Mutating a minibinder against a Bacteroidales negative regulator of beta-lactamase expression

The starting design is an 88-residue minibinder with this sequence: QKLVIDFSKLSPRKKNRVLTNLDIMIQSMLGLSSKEIEGRSDTDYSKMSLKKAQKMVDIANGFISIKLSKKKRKIARKQEKALRELAA

Its target is a negative regulator of beta-lactamase expression from Bacteroidales, possibly a single domain of it: MIKQRNITLIVVHCTASRCTSNLTPEALDSMHKRQGFAECGYHYYITKDGTIHHMRDITHVGAHAKGYNTPSIGVAYEGGLDASGRAADTRTDAQKQSLETLLRFLLLTYPGAKICGHRDLSPDLNHNGTIEPCEYIKQCPCFCVSIEYGYLAVNGE

All structures and outcomes here are computed predictions, with no binding experiment behind them.

In the binder's first helix, Arg17 hydrogen-bonds to target Gln97, Asn21 to Ser98 and the backbone of Gly50 and Ile52, and Ser28 to Tyr44. Binder Met25 and Met29, with Ile64 from the third helix, cover a mostly hydrophobic face of a target helix bearing Leu102, Phe105, Leu108 and Thr109. The binder's second helix lies against target His54 and Met55. Each design is compared with the parent, meaning the best design so far.

I need a binder at least as good as the parent. Does Ala60Leu clear that bar? Yes, and it is predicted to surpass it. In the binder's third helix, Ala60 makes no lasting contact, whereas leucine reaches target Phe105. Covering that aromatic ring with a longer hydrophobic side chain probably explains the gain. Elsewhere, binder Leu32 gains a backbone hydrogen bond to target His54, while binder Met29 leaves Ile58 and Thr109. This design becomes the parent.

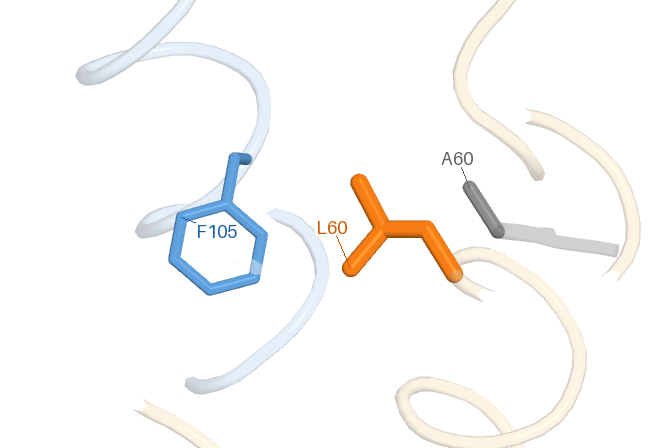
Ala60Leu beside target Phe105, with the old side chain gray, the new one orange and the target residue blue. Here and below, any dashes link polar atoms that lie close in one sampled model; a bond that most other predictions lack is treated as absent in the text.

For Ile24Lys + Ser34Asn + Leu60Phe, which way does binding move, if at all? There is no appreciable predicted change. Binder position 24, in the first helix, loses its packing against target Ile52 and His53, position 34 its slight touch on His54, and position 60 its contact with Phe105. The binder also sits differently, and the contacts do not explain the tie. The parent stays.

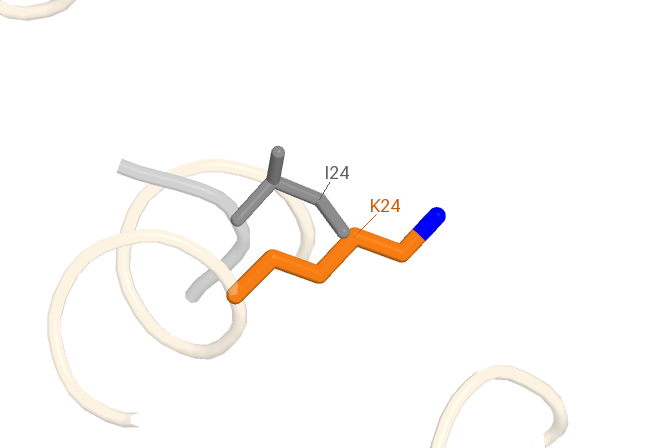
Ile24Lys, with the old binder laid onto the new pose and no target residue near enough to draw.

Does Lys14Tyr + Arg17Gly + Ile64Trp rate as positive, negative or null for affinity? Strongly negative, by prediction. In the parent, Lys14 grazes target Gln97, Arg17 bonds to it while resting on Gly50 and Ala94, and Ile64 lies against Phe105 and Leu108. The variant cannot be placed reliably on the target. Glycine may loosen the first helix and tryptophan may crowd the interface, but neither effect is isolated.

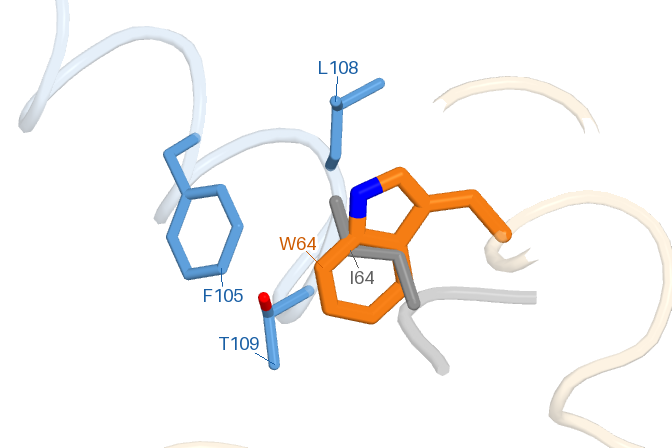
Ile64Trp with target Phe105, Leu108 and Thr109.

Is Ile64Thr tolerated without loss of affinity? No, much of the predicted affinity is lost. Where isoleucine covers target Phe105 and Leu108, threonine only brushes Leu108. Both branch at the beta carbon, but threonine is smaller and carries a hydroxyl, which likely suits this oily surface poorly. Among other shifts, binder Arg73 loses its salt bridge to target Asp57.

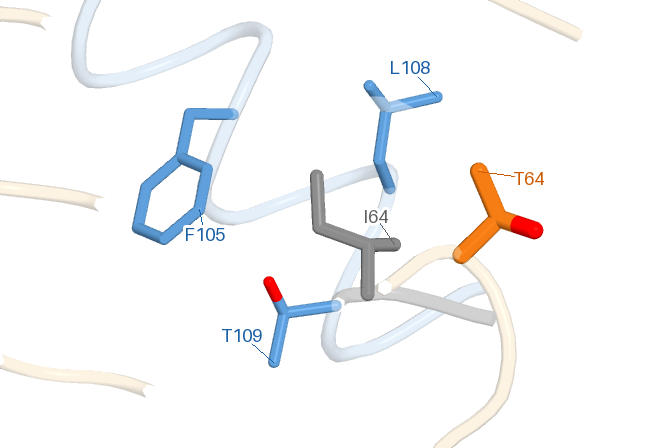
Ile64Thr with target Phe105, Leu108 and Thr109.

True or false: would Asp42Ser outperform the parent in binding the target? False, the two are expected to tie. Position 42 lies in a binder loop, and neither side chain engages the target consistently, so removing the charge presumably matters little there. The mutation is not kept.

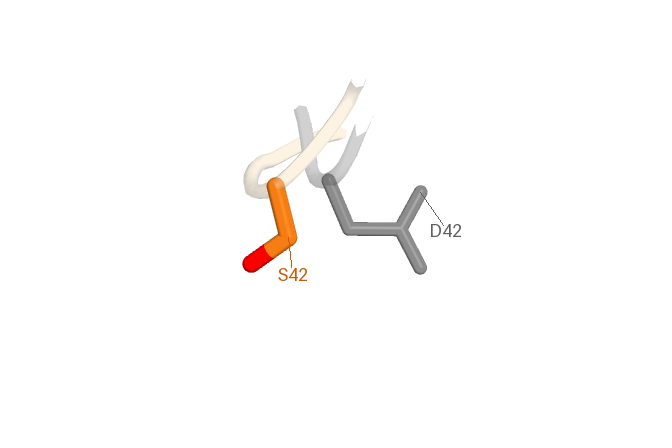
Asp42Ser, with no target residue near enough to draw.

Would Lys14Glu + Ile24Thr + Phe63Val be a stronger or a weaker candidate? Stronger, the prediction suggests. Binder Glu14 skims target Gln97 as lysine did. Thr24 only grazes target Ile52 and His54, where isoleucine pressed against Ile52 and His53, and position 63, in the third helix, stays off the interface.

Elsewhere, binder Ser34 gains hydrogen bonds to the side chain and backbone of target His54, and binder Met29 regains Thr109. Binder Ser28 loses its packing against Tyr44, Leu32 its bond to His54, and Arg73 its salt bridge to Asp57. The binder may settle more favorably, but no single mutation can take the credit. This design becomes the parent, carrying Leu60 with it.

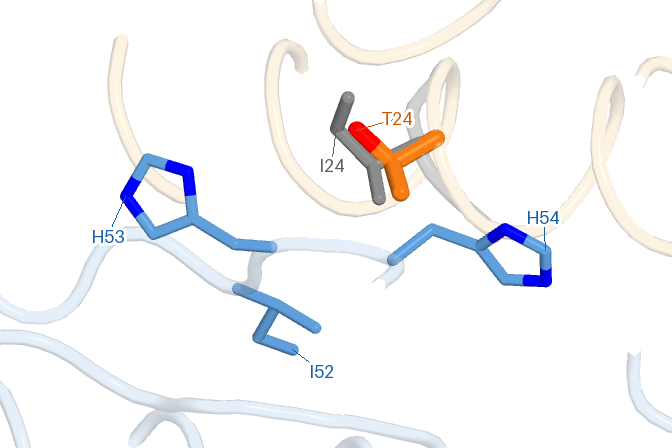
Ile24Thr with target Ile52, His53 and His54.

Does Met29Trp at least match the new parent? No, it is predicted to fall short. Tryptophan lies against target Phe105 and Thr109 just as methionine does. However, binder Ser34 loses hydrogen bonds to target His54 and the Arg56 backbone, and binder Glu38 loses its bond to His53. The rigid, bulky ring may shift the binder enough to disturb its second helix.

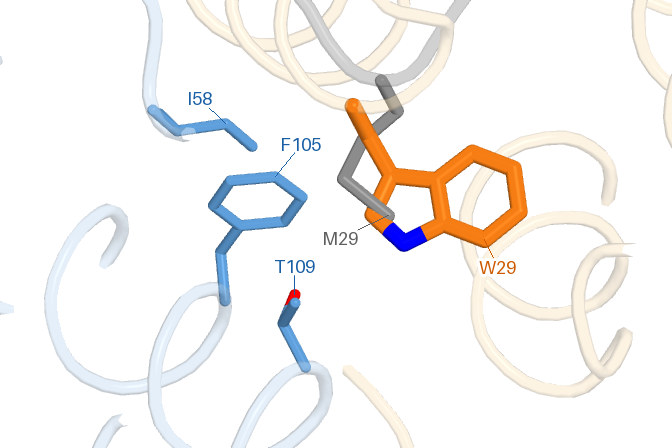
Met29Trp with target Ile58, Phe105 and Thr109.

In which direction, if any, does Glu38Gln + Leu60Val + Leu68Phe move binding? Downward: modelled binding deteriorates. In the binder's second helix, Glu38 bonds to target His53 and the His54 backbone, whereas glutamine turns to target Glu26. In the third helix, the shorter Val60 no longer reaches target Phe105, and position 68 trades Pro111 for Gln4. Binder Ser34 also loses contacts with target His54 and Met55. Added packing along the first helix apparently cannot compensate, though each mutation's share is unknown.

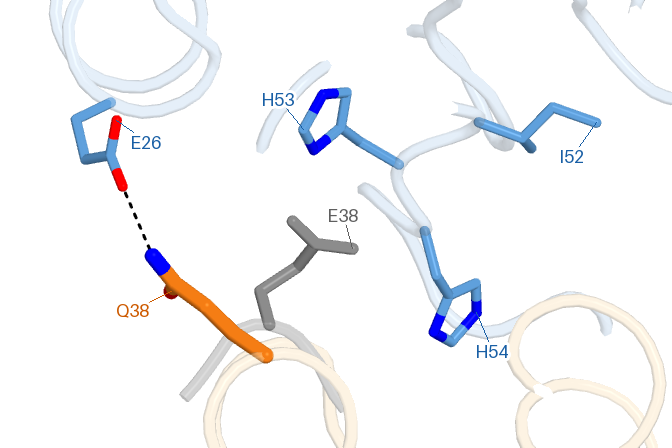
Glu38Gln with target Glu26, Ile52, His53 and His54.

Is Lys67Asn positive, negative or null for affinity? Most likely null, as computed. In the binder's third helix, Lys67 rests against target Gln4 and Thr109, hydrogen-bonds to Tyr110, and bonds through its own backbone to Gln4. The shorter asparagine only hydrogen-bonds to Gln4. Lysine's longer reach thus seems dispensable, and the parent stands.

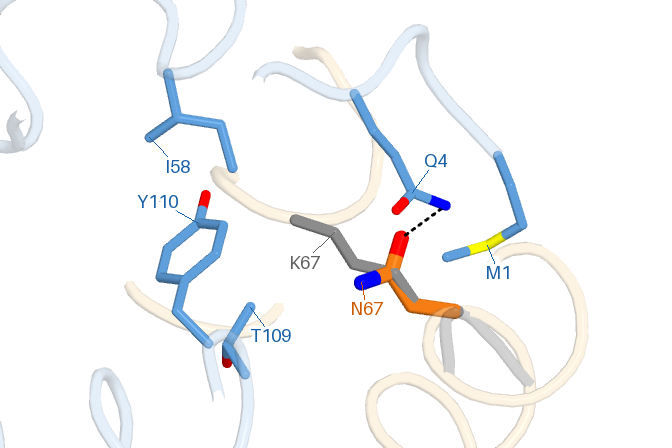
Lys67Asn with target residues including Gln4, Thr109 and Tyr110.

Is Arg17Leu tolerated without loss of affinity? Yes, with predicted affinity about unchanged. Leucine stays against target Gly50 but gives up Ala94 and the hydrogen bond to Gln97. This suggests that arginine's hydrocarbon stem matters more here than its charged tip. The parent keeps Arg17.

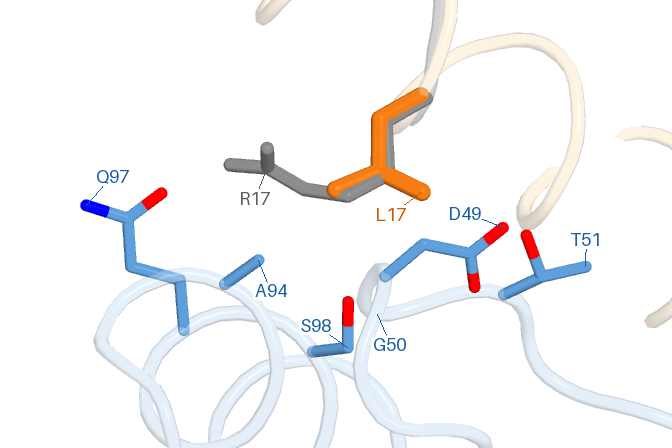
Arg17Leu with target residues including Gly50, Ala94 and Gln97.

Is it true or false that Ile64Asp would outperform the parent? False, it is predicted to underperform by a wide margin. Aspartate loses target Phe105 and Leu108 and finds no stable partner, probably because burying a charge against nonpolar side chains is costly. Nearby, binder Lys67 loses its packing against target Gln4 and its bond to Tyr110, and binder Leu68 leaves Pro111.

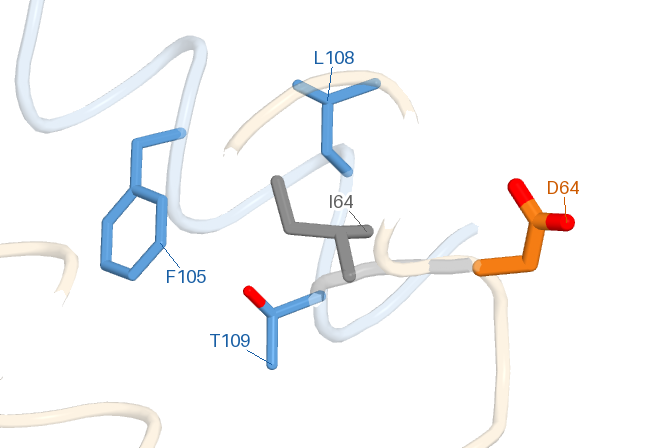
Ile64Asp with target Phe105, Leu108 and Thr109.

Would Ile64Gln make a stronger or a weaker candidate? Weaker, it seems from the prediction. Glutamine retains contact with target Phe105 and Leu108 and adds Thr109, while binder Ser34 loses hydrogen bonds to target His54 and the Arg56 backbone. Glutamine's methylene groups may partly stand in for isoleucine, which would explain a milder loss than with threonine or aspartate, but its polar amide likely remains a poor match.

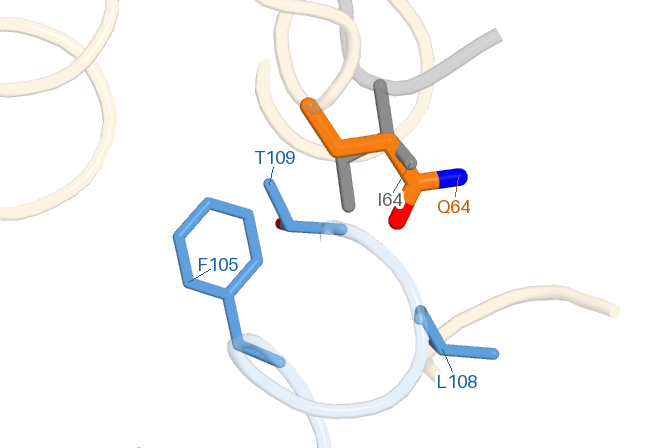
Ile64Gln with target Phe105, Leu108 and Thr109.

Does Lys2Gln clear the bar set by the parent? Yes, it is predicted to match it, though it is not carried forward. Either residue, in the binder's N-terminal loop, only skims target Leu108, so little seems to depend on it. Binder Lys67 loses its backbone bond to target Gln4 at no evident cost.

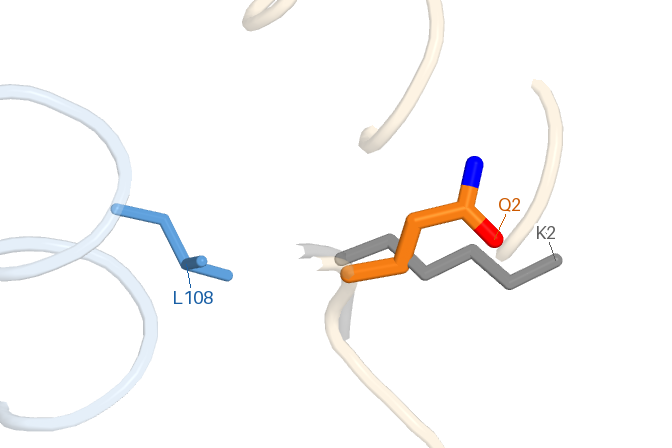
Lys2Gln with target Leu108.

For Arg17Ser, what is the direction of any change in binding? Downward: predicted binding deteriorates. Arginine's contacts with target Gly50, Ala94 and Gln97 give way to a different pose, in which serine sits against Asp49, Gly50 and Thr51 and hydrogen-bonds to Asp49 and Thr51. Since leucine is tolerated here, the position probably needs enough bulk to hold the parent's seating, and new hydrogen bonds need not make up for that.

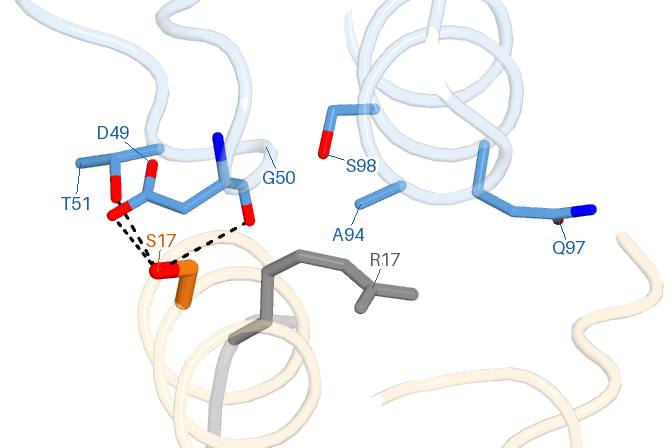
Arg17Ser with target residues including Asp49, Gly50, Thr51 and Gln97.

How does Asn21Ser + Ile37Thr + Ile64Phe rate for affinity: positive, negative or null? Most likely negative, with a large predicted loss. In the parent, Asn21 bonds to target Ser98 and the backbone of Gly50 and Ile52, Ile37 rests on His54, and Ile64 covers Phase105 and Leu108. No dependable arrangement emerges for the variant. Serine may be too short to span those bonds, threonine too polar, or phenylalanine too large, but these causes cannot be separated.

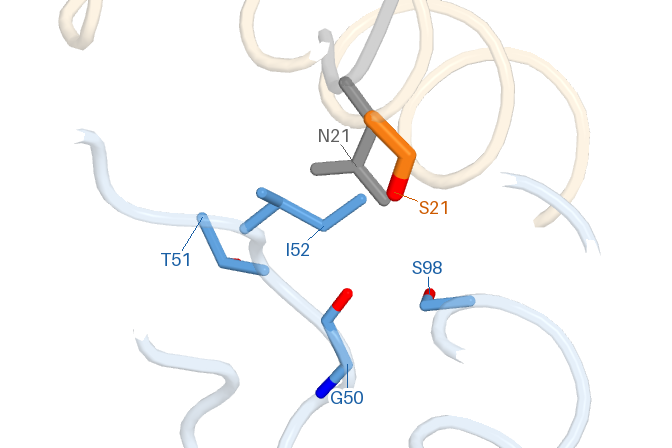
Asn21Ser, with the variant laid onto the parent's pose, beside target Gly50, Thr51, Ile52 and Ser98.

The best design overall carries Lys14Glu + Ile24Thr + Ala60Leu + Phe63Val. It has a confidently modelled interface and is predicted to bind far better than the start. Its sequence is: QKLVIDFSKLSPREKNRVLTNLDTMIQSMLGLSSKEIEGRSDTDYSKMSLKKAQKMVDILNGVISIKLSKKKRKIARKQEKALRELAA

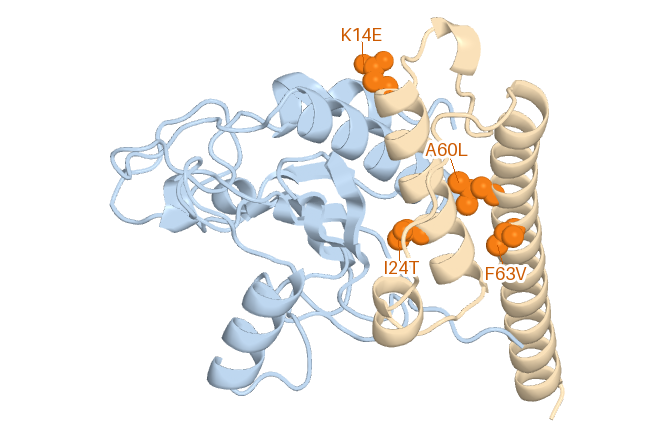
The whole final complex, with the target pale blue, the binder pale orange and the side chains that differ from the start as orange spheres.

The predictions favor a binder that covers target Phe105 and its neighbors with medium-sized hydrophobic side chains: Met25, Met29, Leu60 and especially Ile64. They disfavor polar or charged residues at binder position 64 and tryptophan at 29. Aromatic residues at 64 are suspect too, though they appear only alongside other mutations.

Around that patch, the favored design has Asn21 bonding to the target backbone, and Ser28, Ser34 and Glu38 bonding around target His53 and His54, with Ile37 packed alongside, although none of these is tested alone. Binder positions 2, 42 and 67 accept the polar replacements tried. At position 17, the predictions favor a side chain with a substantial hydrocarbon part against target Gly50, such as arginine or leucine, over one as small as serine.